The binder covered a face of β-strands and neighbouring loops, including the N-terminus, on a DUF2188 domain-containing protein from Lysobacter. This surface mixed exposed arginines with aromatic and aliphatic side chains. All structures and binding outcomes described here were computed predictions, not measurements.

Target sequence: MRRVTFYAMQVGDHWEVACSQRGIEPQRHEDRARALAAAQEGAQGLWARERIATAVVVSEDDGGWHQAATYGDLLDF

Starting antibody Fv: VH: EVQLQQSGPELVKPGASVKISCKASGYIDEHDVINWVKQSPEKSLEWIGEMKTRYAPPTYNQNFKAKATLTVDQSSSTAYMQLKSLTSEDSAVYYCARSDPDTNDPRAGAMDVWGTGTTVTVSS VL: DIQMTQSPASLSASVGATVTITCRTSENVKGDIAWYQQRQGKSPQLLVYAADNLADGVPSRFSGSGSGTQYSLKINSLQSEDVARYYCQHIGADYTTFGGGTQLEIK

Heavy- and light-chain residues carry H: and L:, and target residues have no prefix. Numbering is sequential along each chain.

Round 1 combined H:A56Y/L:D32Y/L:D94G. H:Ala56 in CDR-H2 grazed Tyr7 and Trp65, L:Asp32 in CDR-L1 hydrogen-bonded to the Met1 backbone, and L:Asp94 in CDR-L3 paired with Arg3 and lay against Phe77. The result was a large predicted loss, with no reliable pose. Removing both acids near the basic N-terminus may have been costly, though the added bulk could also have been responsible.

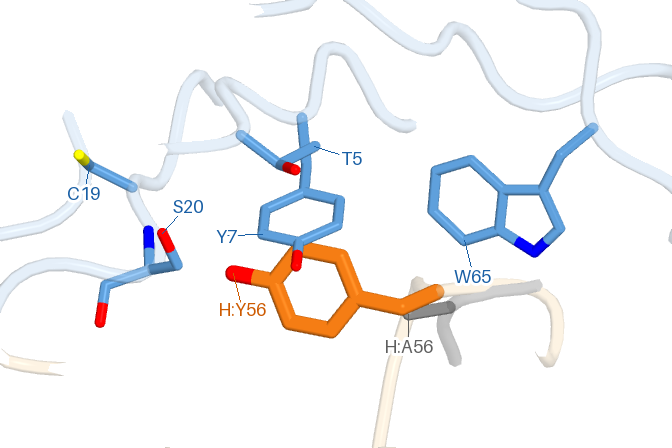
H:A56Y overlaid on the earlier pose near Tyr7 and Trp65, with the old side chain gray, the new one orange and target residues blue. Throughout, dashed lines are the polar contacts of just the one model drawn; some don't hold up in repeat predictions, and the text doesn't count them.

Round 2 tested H:D29E, lengthening a CDR-H1 acid that formed a salt bridge with Arg22. It came out behind in the prediction. The glutamate kept the bridge, but H:His31 lost its packing on Arg22, and small gains elsewhere did not compensate. The shorter aspartate probably held the arginine in a better position.

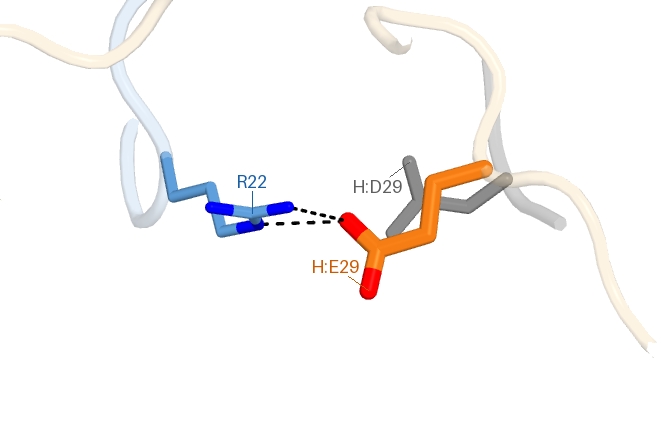
H:D29E beside Arg22.

In round 3, H:R54N/H:P57N/L:T96A replaced a CDR-H2 arginine that brushed Met9, a proline resting on Trp65 and a CDR-L3 threonine at the edge of Arg2. The set was predicted to weaken binding greatly, and no dependable complex emerged. A polar asparagine may have suited the tryptophan poorly, but no mutation was isolated.

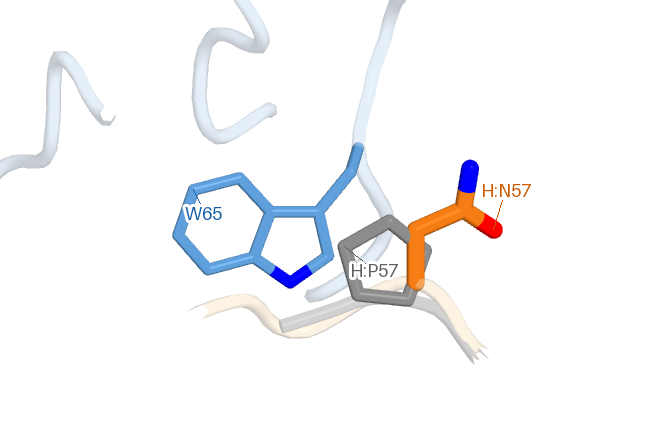
H:P57N overlaid on the earlier pose at Trp65.

Round 4 brought H:D100S/H:P101E/L:K30Y. In CDR-H3, H:Asp100 had bridged to Arg22 and H:Pro101 had leaned on Ser20, while L:Lys30 in CDR-L1 had no lasting contact. This was a predicted gain and became the running best.

The pose shifted. H:Glu101 packed on Tyr7 and Ser20 and hydrogen-bonded to Tyr7, H:Ser100 only skimmed Arg2, and L:Tyr30 stayed clear of the target. H:His31 moved its hydrogen bond from the Cys19 backbone to that of Ser20, and H:Lys52 reached Thr5, close to the like-charged Arg2. Moving the acid along the loop plausibly paid for the bridges to Arg22 lost by both H:Asp100 and H:Asp32.

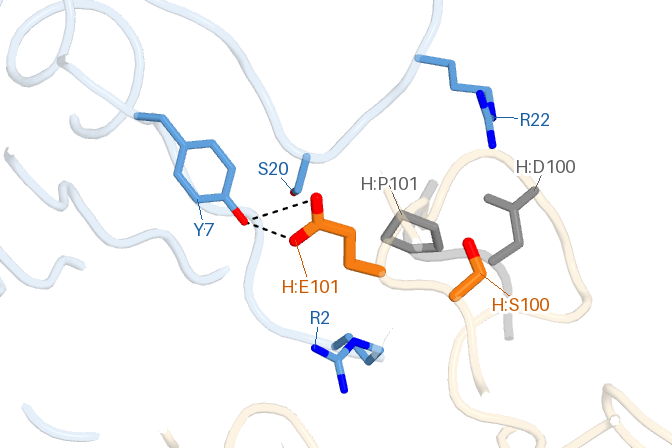
H:P101E/H:D100S among Arg2, Tyr7, Ser20 and Arg22.

Round 5 introduced H:G109K/L:G92P/L:A93I. Both glycines, in CDR-H3 and CDR-L3, lay at the fringe of Arg2, and L:Ala93 made main-chain hydrogen bonds with Met1 and Arg3. The variant came out far behind in the prediction and could not be placed reliably. Proline and a branched side chain may have distorted the backbone pairing, and lysine may have repelled Arg2.

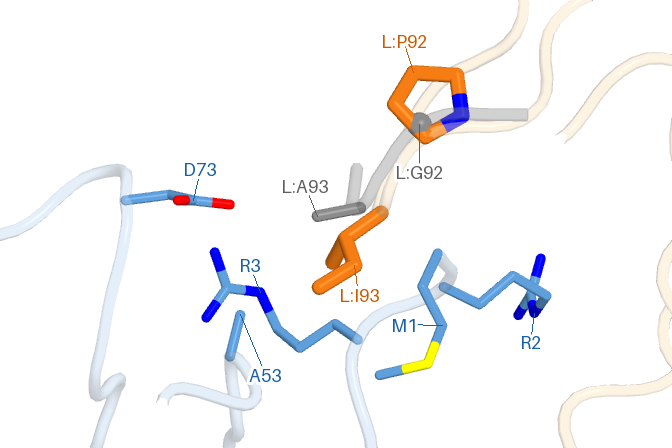
L:A93I/L:G92P overlaid on the earlier pose near Met1, Arg2 and Arg3.

Round 6, H:S100K/H:G109E/L:D32V, changed two small CDR-H3 residues bordering Arg2 and the aspartate that held Met1. A large predicted loss followed, without a trustworthy pose. Valine could not have kept the side-chain hydrogen bond to Met1. Since either charge at H:109 had now accompanied a loss, crowding there was another possibility.

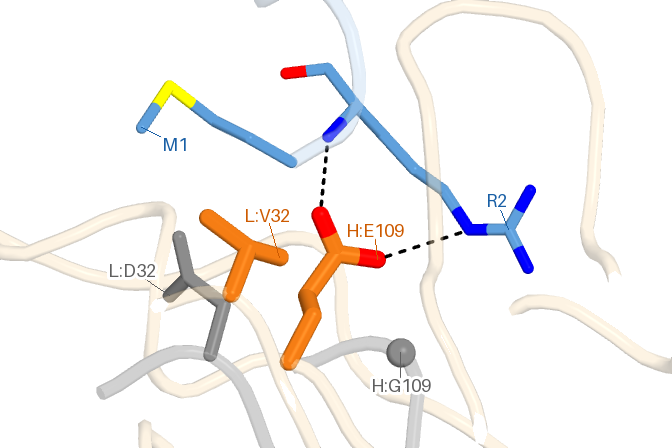
H:G109E/L:D32V with Met1 and Arg2.

Round 7 made the conservative swaps H:E30D/H:R54K/H:N104D. H:Glu30 in CDR-H1 had no steady partner, H:Arg54 lay on Tyr7 with a backbone bond to Trp65, and H:Asn104 in CDR-H3 touched Gln21 and bonded to the Arg22 backbone. Predicted binding was essentially unchanged, so the running best stood. H:Lys54 merely grazed Ala18, and H:Asp104 moved its bond to Gly23, suggesting that these contacts were adaptable.

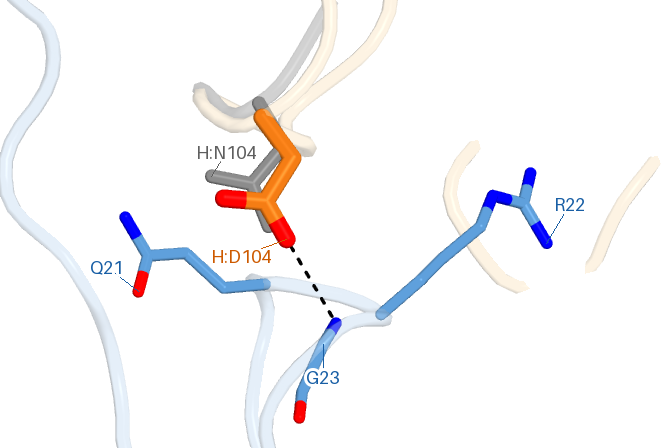
H:N104D beside Gln21, Arg22 and Gly23.

Round 8 placed threonines through H:S100T/H:D102T/L:I91T. H:Ser100 skimmed Arg2, H:Asp102 lay against Gln21 and held Arg22 by both charge and backbone, and L:Ile91 paired with the Met1 main chain. This was predicted to weaken binding sharply, leaving no credible pose. Losing the H:Asp102 salt bridge may have contributed, as may β-branching at H:100.

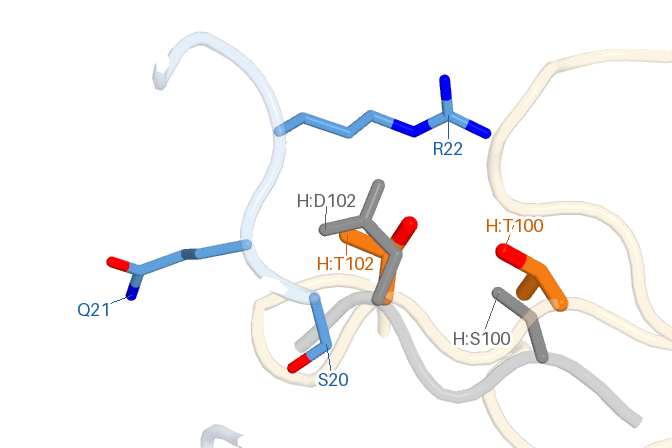
H:D102T/H:S100T near Ser20, Gln21 and Arg22.

Round 9 tried H:P57R alone, at the proline resting on Trp65. It was a predicted loss. Yet the arginine packed on Val57 and Trp65 and hydrogen-bonded to Gln67, and neighbouring H:Tyr55 gained contacts as H:Arg54 left Tyr7. The contacts did not explain the result, although partly burying a charge on this largely nonpolar patch could have been costly.

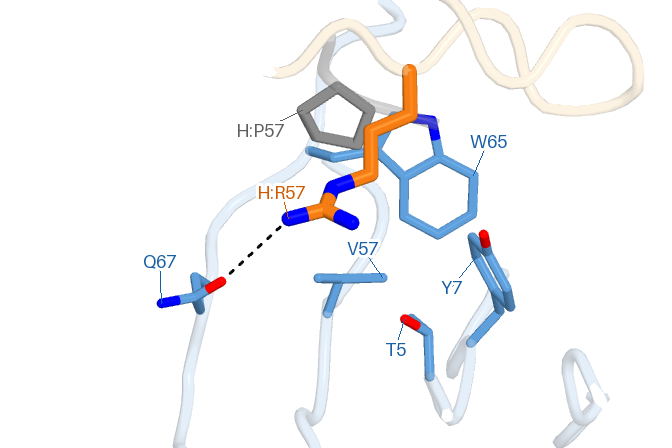
H:P57R near Val57, Trp65 and Gln67, with the old binder overlaid on the new pose.

Round 10 combined H:I28T/H:P57Y/H:R107T. The same proline touched Trp65, whereas H:Ile28 in CDR-H1 and H:Arg107 in CDR-H3 had no persistent contacts. The design came out ahead in the prediction, and all three mutations were carried forward.

H:Tyr57 spread across Thr5, Tyr7, Val57 and Trp65, and H:Tyr55 settled onto Tyr7, Met9 and Ala18, while H:Arg54 and H:Glu101 gave up packing on Tyr7. A broad, neutral ring probably suited these strands. The threonines stayed off the target, making tyrosine the likeliest contributor, though it was not tested alone.

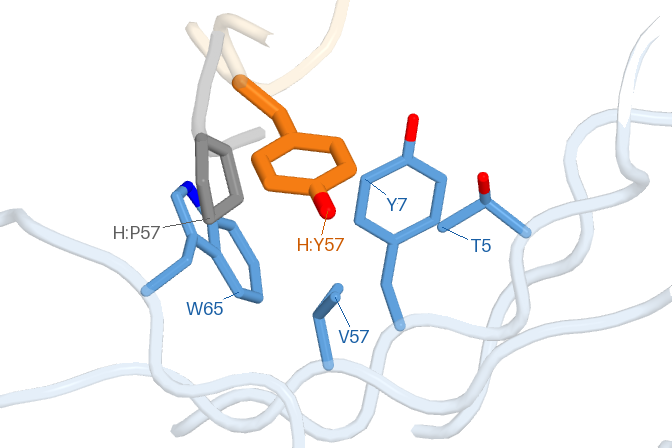
H:P57Y among Thr5, Tyr7, Val57 and Trp65, with the old binder overlaid on the new pose.

Round 11 tested H:K52I/L:I91E/L:A93E. H:Lys52 in CDR-H2 bonded to Thr5 near Arg2, while L:Ile91 and L:Ala93 paired with the N-terminal backbone and packed on Arg2 and Arg3, respectively. The combination was predicted to weaken binding.

The glutamates formed salt bridges with those arginines, and H:Ile52 made only glancing contact. However, the pose shifted, L:Glu93 lost the main-chain bonds that alanine had made, and H:Tyr57 left Thr5. The backbone pairing was apparently worth more than the added charge pairs.

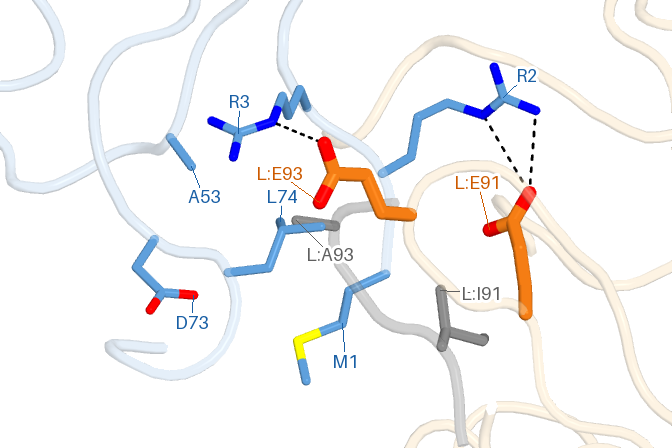
L:A93E/L:I91E beside Met1, Arg2, Arg3 and Leu74.

In round 12, H:H31F/H:K52E/H:E101P replaced the CDR-H1 histidine touching Ser20 and Arg22, the lysine bonded to Thr5 and the glutamate bonded to Tyr7. The variant came out level in the prediction and was not kept. None of the new side chains engaged firmly. Arg22 exchanged its bridges with H:Asp29 and H:Asp102 for one with H:Asp32, and relief of the repulsion at Arg2 may have offset the lost contacts.

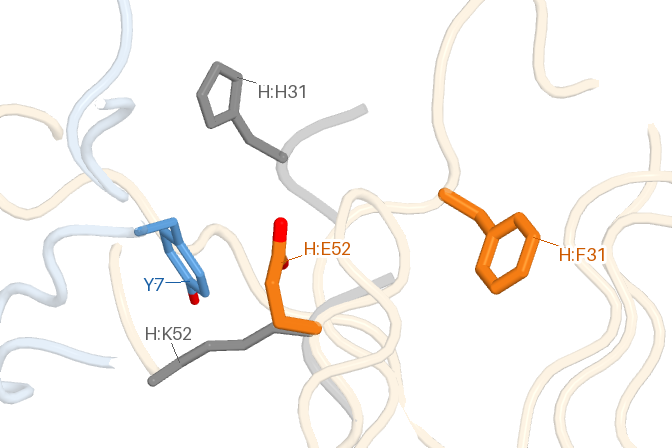
H:H31F/H:K52E with Tyr7, the old binder overlaid on the new pose.

Round 13 made the single mutation H:K52A, removing the lysine that bonded to Thr5 and sat close to Arg2. It was predicted to strengthen binding and became the running best. Alanine scarcely reached Arg2 or Tyr7, and L:Gly92 lost a backbone bond to Arg2, so the benefit probably came from removing the like charge. Isoleucine and glutamate had removed it too, but their size or accompanying mutations may have masked the effect.

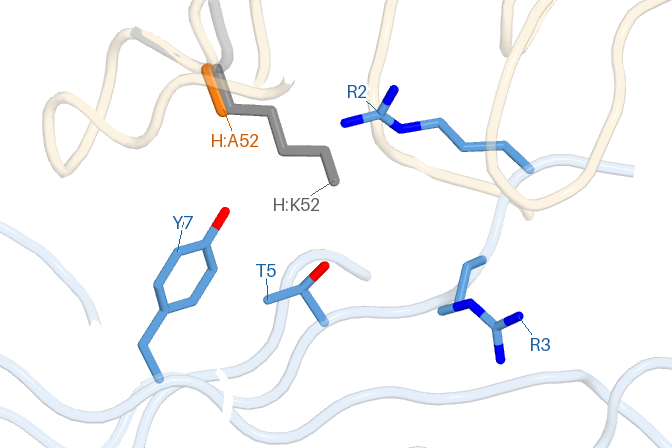
H:K52A near Arg2, Thr5 and Tyr7.

Round 14 brought H:Y55F/L:Y30I/L:D94K. H:Tyr55 covered Tyr7, Met9, Ala18 and Trp65, L:Tyr30 had no stable contact, and L:Asp94 bridged to Arg3. There was neither a predicted gain nor a loss, and the running best remained. Phenylalanine kept the same contacts, implying that the hydroxyl mattered little. L:Lys94 still packed on Arg3, so that salt bridge seemed dispensable here.

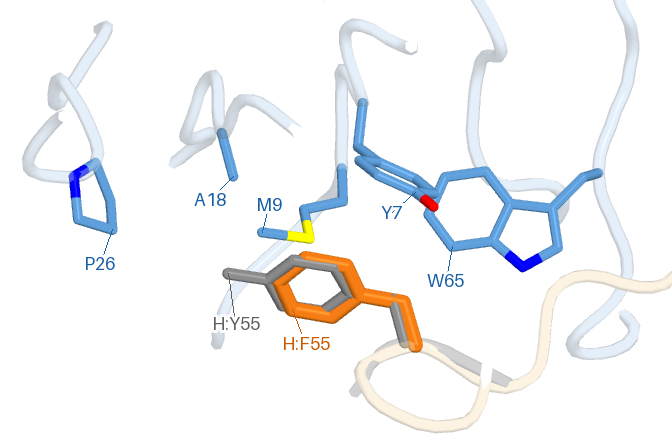
H:Y55F among Tyr7, Met9, Ala18 and Trp65.

Round 15 tried L:H90W at a CDR-L3 histidine with no regular target contact. Predicted binding stayed about the same, and the mutation was dropped. The tryptophan did not engage the target either, which probably explained its lack of effect.

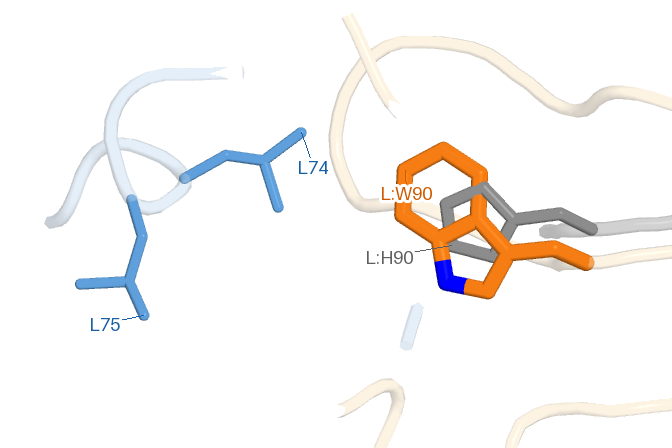
L:H90W with Leu74 and Leu75.

Round 16 combined H:H31F/H:Y57P/H:S100N. H:His31 bonded to the Ser20 backbone and touched Arg22, H:Tyr57 spanned the strands, and H:Ser100 bordered Arg2. The outcome was a large predicted loss. H:Phe31 packed along Ser20 to Arg22 without the hydrogen bond, H:Asn100 made no steady contact, and H:Pro57 reached only Tyr7 and Trp65. Shrinking that footprint likely hurt, although the other mutations may have shared the cost.

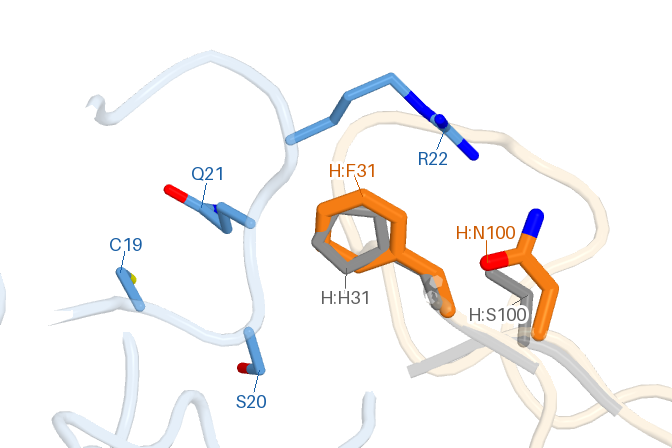
H:H31F/H:S100N near Ser20, Gln21 and Arg22.

The best design overall came from round 13 and carried H:I28T/H:K52A/H:P57Y/H:D100S/H:P101E/H:R107T/L:K30Y. It came out far ahead of the start in the prediction, with a confidently modelled interface.

Final Fv: VH: EVQLQQSGPELVKPGASVKISCKASGYTDEHDVINWVKQSPEKSLEWIGEMATRYAYPTYNQNFKAKATLTVDQSSSTAYMQLKSLTSEDSAVYYCARSSEDTNDPTAGAMDVWGTGTTVTVSS VL: DIQMTQSPASLSASVGATVTITCRTSENVYGDIAWYQQRQGKSPQLLVYAADNLADGVPSRFSGSGSGTQYSLKINSLQSEDVARYYCQHIGADYTTFGGGTQLEIK

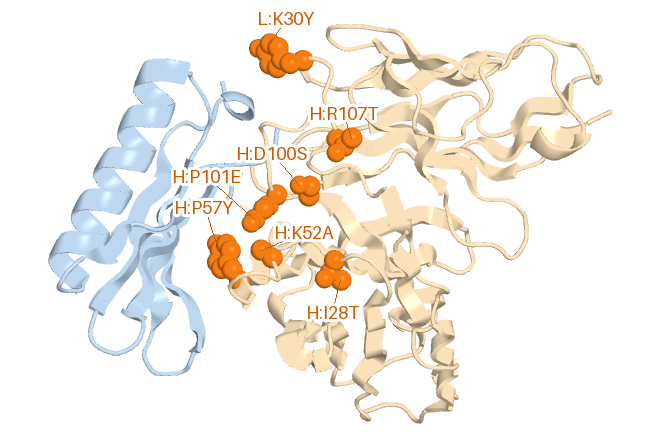
The final complex, with the target pale blue, the binder pale orange and side chains differing from the start as orange spheres.

On the strand face, the predictions favored neutral aromatics: tyrosine at H:57 over Thr5, Tyr7, Val57 and Trp65, and tyrosine or phenylalanine at H:55. Around Arg22 they favored short acids at H:29 and H:102, with H:His31 bonding to Ser20, H:Glu101 to Tyr7 and H:Thr103 to Gln21, although some of these contacts could be traded. At the N-terminus, the preferred design paired H:Glu50 with Arg2, kept H:52 small and uncharged, and held the target's backbone through L:Asp32, L:Ile91 and L:Ala93.

The predictions argued against lysine at H:52, arginine at H:57 and a longer acid at H:29. On the weaker evidence of combined mutations, they also disfavored enlarging H:Ser100 or H:Gly109, replacing L:Asp32, and disturbing the CDR-L3 backbone pairing, even in exchange for new salt bridges.